Biochemist: The target is a methyltransferase domain-containing protein, possibly just one domain of it: MRKPAASPRKRKTAEAVHPFDEAHGVETSGLIPAASLTTGHPNDEHITAYYGVAPSILRSLIDRWLGSQPSHSIERVTFVDIGAGKGRGILVASEYPFKQVIGIELNPALAALAQRNVTHWVATQPHLAPINLMEQDATEFYFPSTPCLLFLFHPFEAPVLNKLLRRIEIQFANRPATLDLLYVNSEHANLVDAHPAFTRLFFGPVPMSPEDHAADLAAIAEQTMYGSTGDEECAIYRYTGRAKTKTG

The starting design is a 65-residue minibinder: MKIKEPVYFTSYMDVYDYLDKYDDVEVVDAEVNGDELIIYIRVDDSDEIIPIVLRLTEEDKKKMQ

The predicted pose of the binder on its target:
């Protein structure tokens, strides 16, 4: 997803509704430009637009991660959606038997909407994992002691991503191989590739289902700032830690 | 290569603020000794190792289980 153009929209139009929302009675659709998401936080200058992840892409990545034989069974793993937005990612993830699913969203309006979606989902839909939505800065988040699977749908530009990677290295310094990362629309994969404590497990395009692609095309028809190719460039990483050196 | 005097903290956030002063931070080693997490870092292009000592709260210990 790219930075929004400077041009304003010509007129207000009805927002296209993703089939996921219709099927589940939630409100996760729409594209919100980054300029509309600022909160006065120092990281505002580095956030990206909101757009809900295609459910088929996230499911494909989780399935691929499971097939990579992660170090711990999924029932012990905490899924963390960094930049949860309206909550689509955490709702999709809750259909898997994670120990828990956490969504982190800095924007108060998005966090409130995501919480409403979570509340409705828990009351009405089948799910396998408990969901906790947190309104906070992701770079100040304390990861749980469990193994973690982080999910990024291009939530930040490079400066904030580097800050997050530093936080991860500090918190996982004494527990390597307990954090994996799913990176969708992986525009800054080069930063993770260059990081000596991360190992890339997968990199390449991941196609959407035909239904999800049609939903993207419908959303594009109502705005001019972004396009859809029917896939996303994705990567999967494992935090393997740095080689230890003997000191003293 | 020298190990410098330890720097002490009681919260992760203070550790993060300290580390943000440097352009490049490398974690060389880490250990838990009782209520302390000790993180050994190298910063920028220095060969010196700085031990960061974080005293873990009960909340922090729960996060590490």
């Amino acid at each position: 997803m790219r930075k929004p153009a400077a041009s304003p929209r010509k007129r207000k139009t009805a927002e296209a509704v993703h089939p996921f929302d219709e099927a589940h009675g939630v409100e996760t659709s729409g594209l919100i430009p980054a300029a509309s998401l600022t909160t006065g936080h120092p990281n505002d200058e580095h956030i990206t637009a909101y757009y809900g992840v295609a459910p088929s892409i996230l499911r494909s990545l989780i399935d691929r991660w499971l097939g990579s034989q992660p170090s711990h069974s999924i029932e012990r793993v905490t899924f963390v959606d960094i930049g949860a937005g309206k909550g689509r990612g955490i709702l999709v993830a809750s259909e898997y038997p994670f120990k828990q699913v956490i969504g982190i969203e800095l924007n108060p309006a998005l966090a409130a909407l995501a919480q409403r979606n979570v509340t409705h989902w828990v009351a009405t839909q089948p799910h396998l994992a408990p969901i906790n939505l947190m309104e906070q800065d992701a770079t100040e988040f304390y990861f749980p002691s469990t193994p973690c699977l982080l999910f990024l749908f291009h939530p930040f530009e490079a400066p904030v991503l580097n800050k997050l990677l530093r936080r991860i290295e500090i918190q996982f310094a004494n527990r390597p191989a307990t954090l994996d990362l799913l990176y969708v629309n992986s525009e800054h994969a080069n930063l993770v590739d260059a990081h000596p404590a991360f190992t890339r497990l997968f990199f390449g395009p991941v196609p959407m289902s035909p239904e999800d692609h049609a939903a993207d095309l419908a959303a594009i028809a109502e705005q001019t700032m972004y396009g859809s190719t029917g896939d996303e460039e994705c990567a999967i990483y494992r935090y393997t830690g740095r080689a230890k050196t003997k000191t003293g | 290569m020298k190990i410098k005097e330890p720097v002490y903290f009681t919260s992760y956030m203070d550790v993060y603020d300290y580390l943000d002063k440097y352009d490049d931070v490398e974690v060389v080693d880490a250990e838990v000794n009782g209520d302390e997490l000790i993180i050994y870092i190298r910063v920028d292009d220095s060969d010196e190792i700085i031990p960061i000592v974080l005293r873990l709260t009960e909340e922090d210990k729960k996060k590490m289980q």

Where do they meet?

Structural biologist: The binder's first helix lies against target E140, Y142 and the helix carrying R166, R167, I170 and Q171. Its second strand runs past target E169, A173, N174 and R242, and its C-terminal end reaches Y142 and S145. These structures are predictions, and every verdict on binding is computed from their interfaces, not measured.

Biochemist: What does the binder mutation Y12E do?

Structural biologist: It is disfavored by the calculation. Y12, in the first helix, rests against target Y142 and I170, whereas the glutamate design cannot be placed reliably. A charged side chain is probably a poor substitute for a ring on that nonpolar patch.

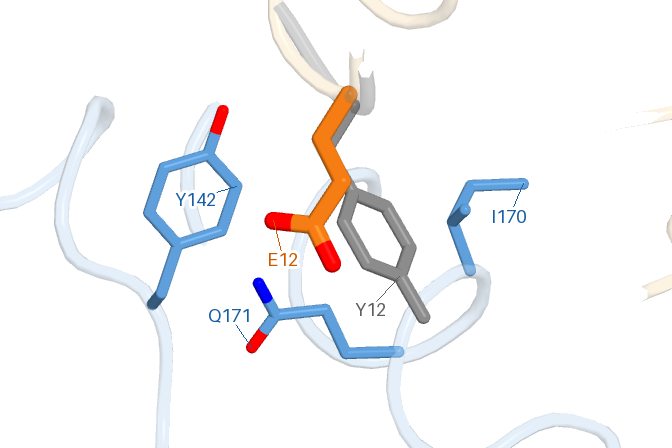
Y12E laid onto the earlier pose near target Y142, I170 and Q171, with the old side chain gray, the new one orange and target residues blue. Only one of the repeated predictions is pictured each time, with dashes for its possible hydrogen bonds; the description keeps to bonds found in a majority of the models.

Biochemist: And E26I + D29N, in the second strand?

Structural biologist: The calculation strongly favors this pair, which becomes the parent sequence. Isoleucine lies against target R242, as glutamate did, while N29 gives up a salt bridge to target K244. Binder D23 and V25 now engage R166, and Y12 reaches Q171, though Q65 loses its hydrogen bond to S145. The benefit may come from a better overall fit, but this design cannot separate the mutations.

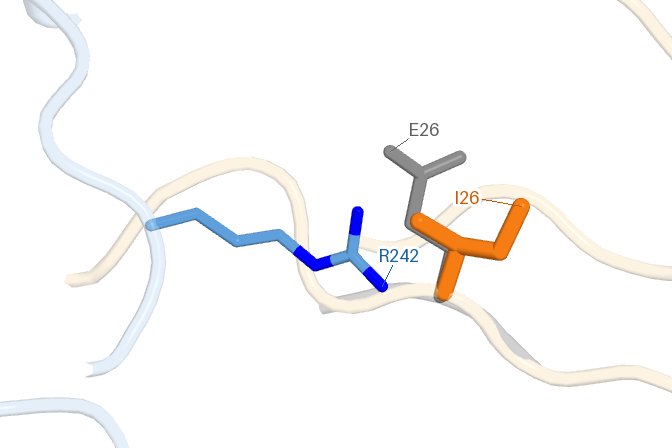
E26I beside target R242.

Biochemist: What about D24N + I26E + N29S?

Structural biologist: That is strongly disfavored. In the parent sequence, loop residue D24 grazes target R166, I26 lies against R242, and N29 brushes K244. The new design has no trustworthy placement, so no particular contact can be blamed.

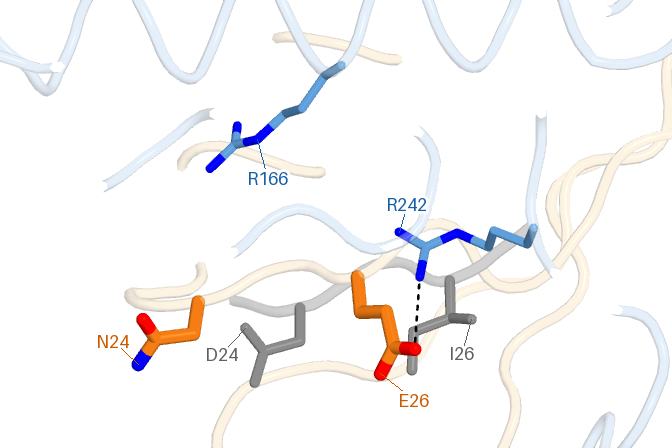
I26E and D24N, with target R166 and R242.

Biochemist: Suppose N29 stays, leaving D24N + I26E?

Structural biologist: Again the calculation is heavily against it, with no dependable arrangement of the complex. So the setback does not require S29. Changing the residues beside target R166 and R242 is enough in this parent sequence.

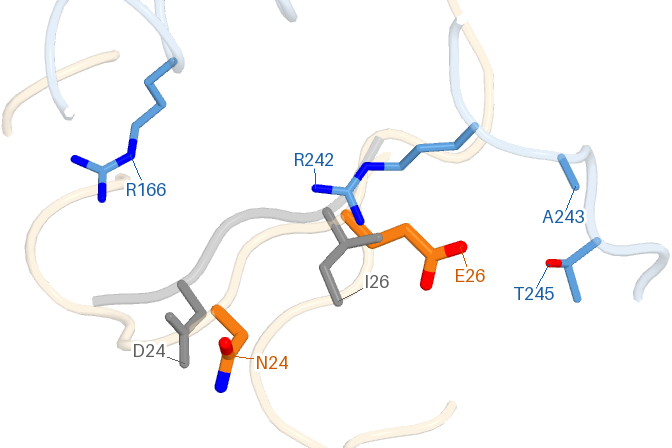
I26E and D24N, with target R166, R242, A243 and T245.

Biochemist: How does G34D fare?

Structural biologist: It is sharply disfavored. G34 sits in a binder loop without lasting target contact, yet aspartate leaves the docking uncertain. Contacts don't explain this; perhaps the turn needs backbone angles that glycine adopts more easily.

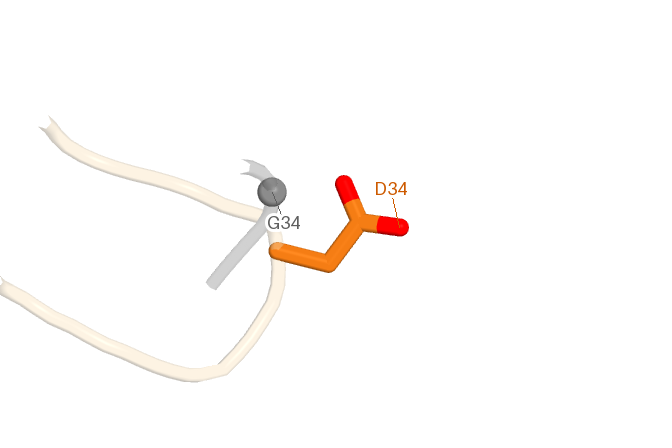
G34D, with no target residue close enough to be drawn.

Biochemist: And I26V + E31Y + M64I?

Structural biologist: Strongly disfavored too, and no reliable complex emerges. I26 had contacted target R242, while E31, on the same strand, had no regular partner. M64, in the second helix, had leaned on target Y142 and shared a backbone hydrogen bond with S145. Branched isoleucine might fit poorly there, but any of these mutations could be responsible.

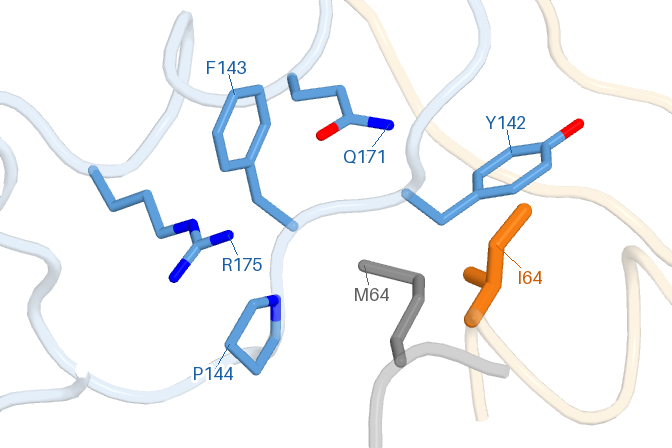
M64I among target Y142, F143, P144, Q171 and R175.

Biochemist: What happens with I26E alone?

Structural biologist: The calculation disfavors it by a wide margin. Glutamate still lies against target R242, but forms no salt bridge, and the binder settles differently. Y12 leaves target I170 and Q171 for R167, M13 loses Y142, and Y16 gains a hydrogen bond to the T139 backbone. So isoleucine matters in this parent sequence, apparently through how the whole binder sits.

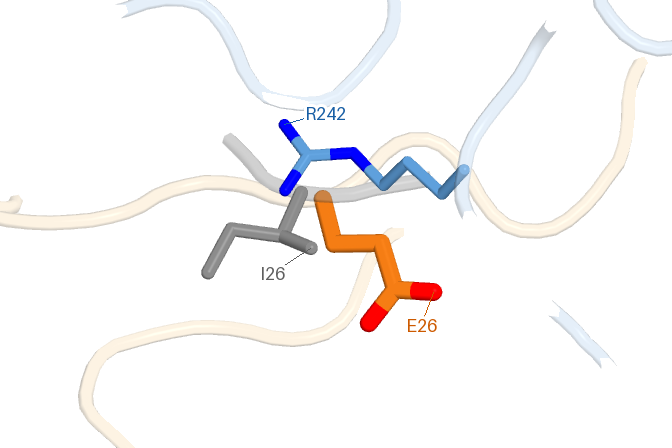
I26E next to target R242.

Biochemist: And E31V by itself?

Structural biologist: It is heavily disfavored. E31 has no persistent contact with the target, yet the valine design cannot be docked convincingly. Valine usually suits a strand, and the contacts offer no explanation.

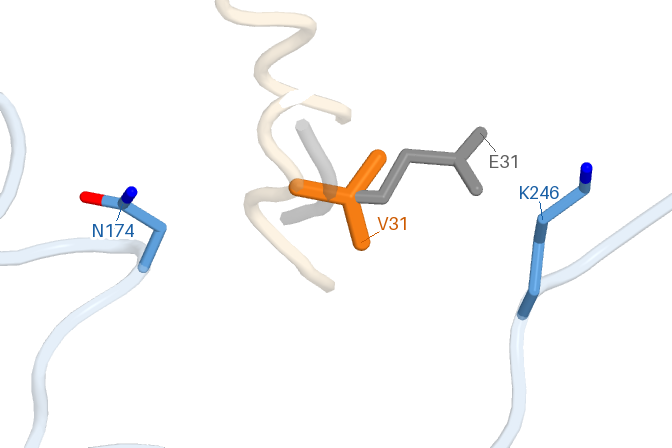
E31V laid onto the earlier pose, near target N174 and K246.

Biochemist: What comes of D24N + V32L + K63T?

Structural biologist: This design is strongly disfavored, and the binder moves. N24 drifts from target R166, and L32 only grazes N174, where valine had fitted against it. T63 brushes P144 and S145 instead of lying along Y142 as lysine did. Binder A30 also loses N174, and D60 loses Y142. Loosening at both loops plausibly explains the result, without singling out a mutation.

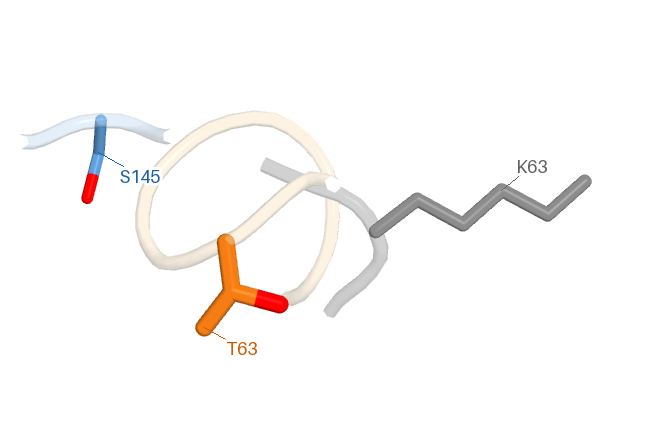
K63T near target S145, with the old binder laid onto the new pose.

Biochemist: What about V32E?

Structural biologist: The calculation favors it strongly, so it joins I26 and N29 in the parent sequence. Glutamate keeps this strand position's contact with target N174 and adds a hydrogen bond, which valine's side chain cannot make. Binder Y12 also gains a backbone hydrogen bond to Y142, and M64 meets P144. Giving the N174 amide a polar partner seems to help seat the binder.

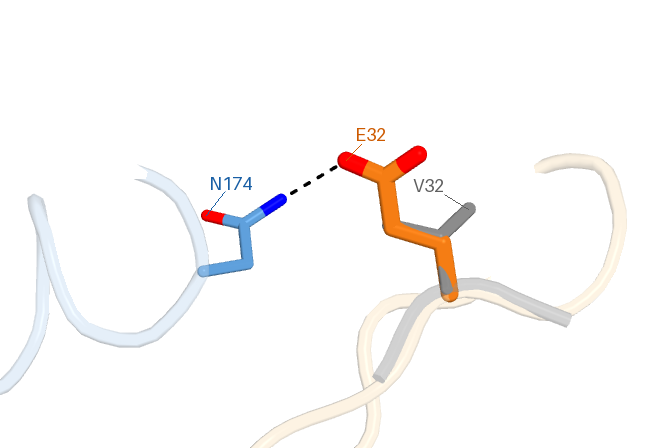
V32E beside target N174.

Biochemist: And N29S + L37I?

Structural biologist: It is neither favored nor disfavored, and the parent sequence stays. Position 29 is now away from the target with either side chain. In the third strand, isoleucine contacts target N174 as leucine did. Binder I39 loses I170, but these conservative swaps appear to be tolerated.

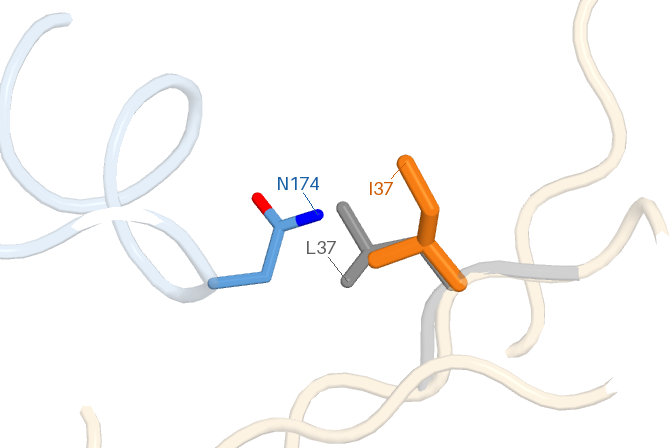
L37I beside target N174.

Biochemist: How about L56P + D60S?

Structural biologist: The calculation comes down hard against them. Loop residue L56 had skimmed target Y142, and D60, in the second helix, had touched and hydrogen-bonded to it. Neither replacement keeps contact. Y12's backbone bond to Y142 goes too, as do the contacts of M64 with P144 and I39 with I170, although Y16 rests more closely on Q171. Serine may be too short, or proline may distort the loop.

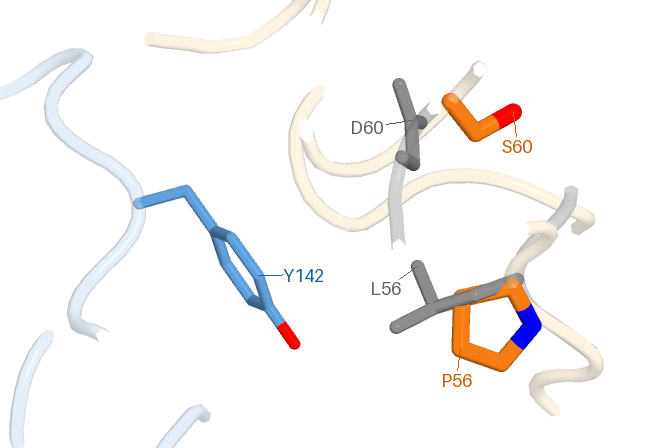
D60S and L56P around target Y142.

Biochemist: What is the result of Y12L + M13Q + K63F?

Structural biologist: It is strongly disfavored, with no credible placement. All of the original residues touch target Y142, while Y12 also covers I170 and Q171, and M13 reaches E140. Remodelling so much around one tyrosine probably spoils the fit, though the individual effects are unknown.

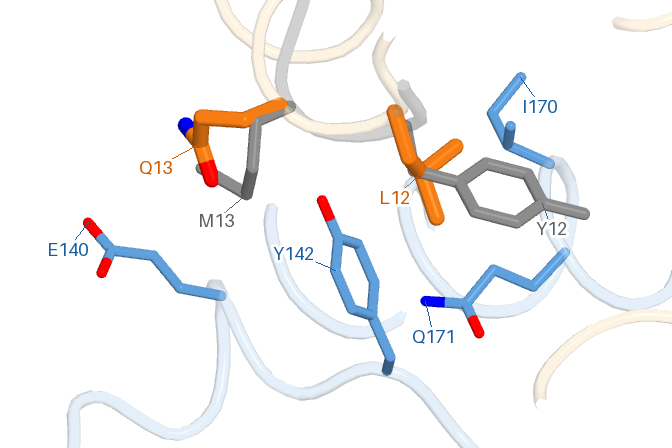
Y12L and M13Q, with target E140, Y142, I170 and Q171.

Biochemist: And Y12E + D24E?

Structural biologist: Heavily disfavored by the calculation, which cannot settle on a complex. The ring spanning target Y142, I170 and Q171 is gone, whereas D24 had only skimmed R166. Since Y12E was disfavored alone earlier, it is the likelier cause.

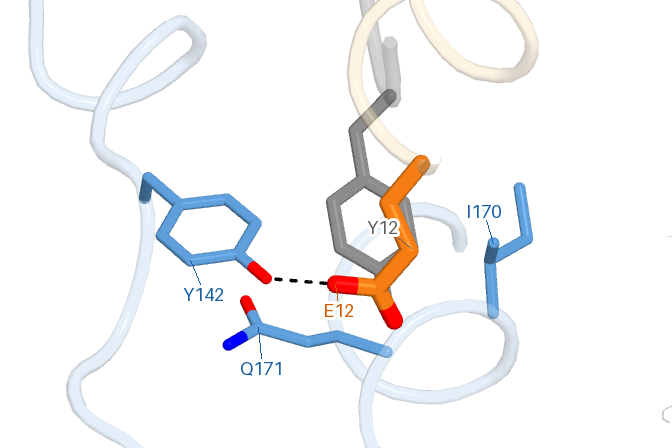
Y12E facing target Y142, I170 and Q171.

Biochemist: What about D24N + I26E + I39K?

Structural biologist: This combination is favored and becomes the parent sequence. In the third strand, I39 had touched target I170 and A173. Lysine keeps the I170 contact and hydrogen-bonds to that residue's backbone and to N174. I26 had slipped away from target R242, but E26 forms a salt bridge with it, while N24 still just grazes R166. Binder V27 and E31 gain backbone hydrogen bonds to E169 and N174, respectively, though E32 loses N174.

D24N + I26E was strongly disfavored earlier, so context matters. Lysine, with its nonpolar stem and polar tip, may anchor the sheet so that glutamate can pair with R242. But E32 was also absent then, so K39 cannot take sole credit.

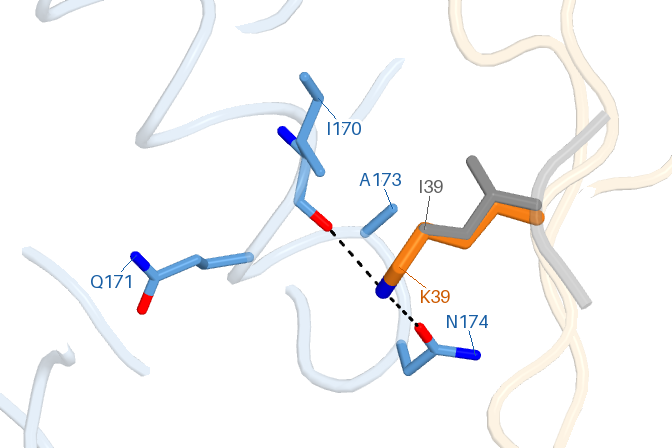
I39K among target I170, Q171, A173 and N174.

Biochemist: How does E26Y + M64L do?

Structural biologist: It is strongly disfavored, and the binder is displaced. Tyrosine loses the salt bridge and hardly reaches target R242. Leucine merely brushes S145, giving up methionine's backbone bond there and its contacts with Y142 and P144. Binder V27 and K39 also lose their hydrogen bonds to E169 and I170. Either mutation could be disturbing the fit.

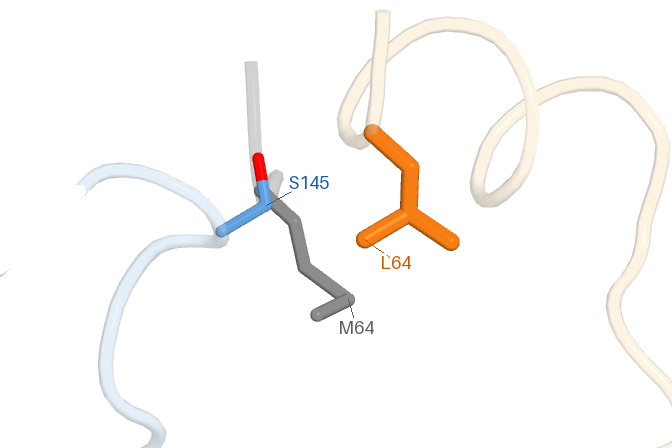
M64L near target S145, with the old binder laid onto the new pose.

Biochemist: And E26M?

Structural biologist: The calculation has no real preference, so E26 stays. Methionine lies against target R242 without a salt bridge. That suggests the charge is dispensable here when a flexible side chain maintains contact.

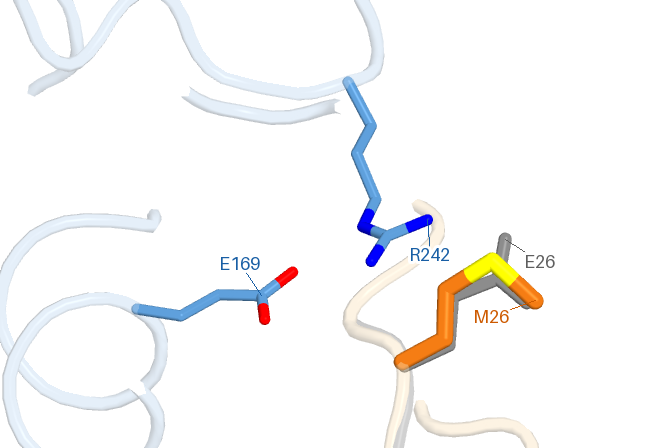
E26M near target E169 and R242.

Biochemist: What about A30R + L37I?

Structural biologist: The pair is sharply disfavored and yields no reliable complex. A30, in the second strand, nestles against target A173 and N174, and L37 also touches N174. L37I was tolerated in an earlier design, so I suspect arginine is too bulky for alanine's space.

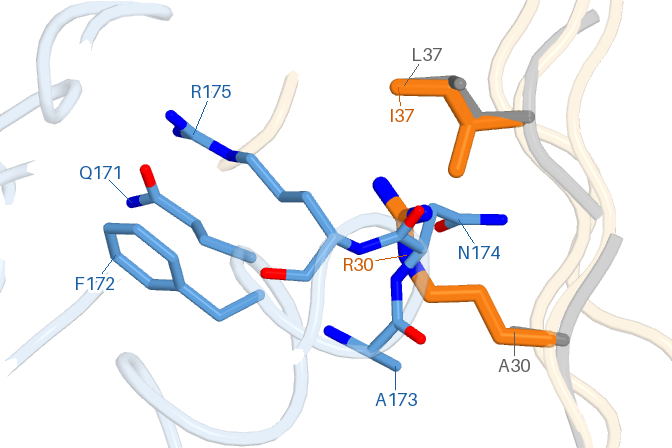
A30R and L37I laid onto the earlier pose, with target Q171, F172, A173, N174 and R175.

Biochemist: Which design comes out best overall?

Structural biologist: The one carrying D24N + D29N + V32E + I39K, with position 26 back at glutamate. It is strongly favored over the start, and its interface is predicted with confidence: MKIKEPVYFTSYMDVYDYLDKYDNVEVVNAEENGDELIKYIRVDDSDEIIPIVLRLTEEDKKKMQ

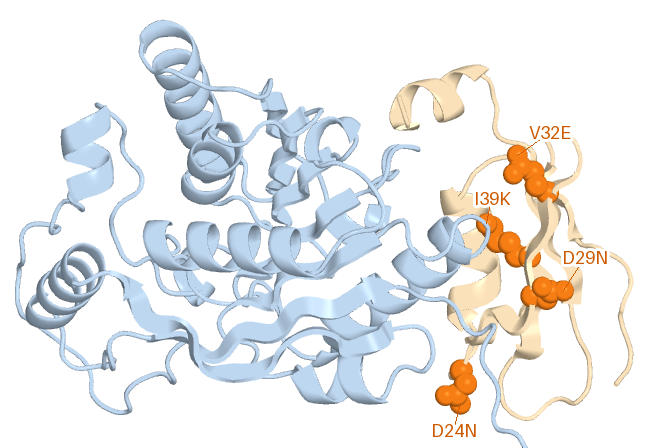
The whole final complex, with the target pale blue, the binder pale orange and side chains that differ from the start as orange spheres.

Biochemist: So what does this target want from a binder?

Structural biologist: The predictions favor covering target Y142 and I170. Binder Y12 spans them, with Y16 and L19 also on I170, and D60, K63 and M64 around Y142. Acidic D20 pairs with target R166 and R167, although Y16, L19 and D20 were never varied.

Near target A173 and N174, they favor a small residue at binder position 30, leucine or isoleucine at 37, and a hydrogen-bonding partner for N174, supplied first by E32 and then by K39. Position 26 depends on its surroundings: isoleucine is preferred in an earlier parent sequence, while glutamate and methionine serve equally beside R242 in the final one.

The calculations argue against glutamate at 12 and, less certainly because other mutations came along, against bulk at 30 or replacing D60 and M64. They also disfavor G34D and E31V, so a residue without target contacts is not necessarily free to change.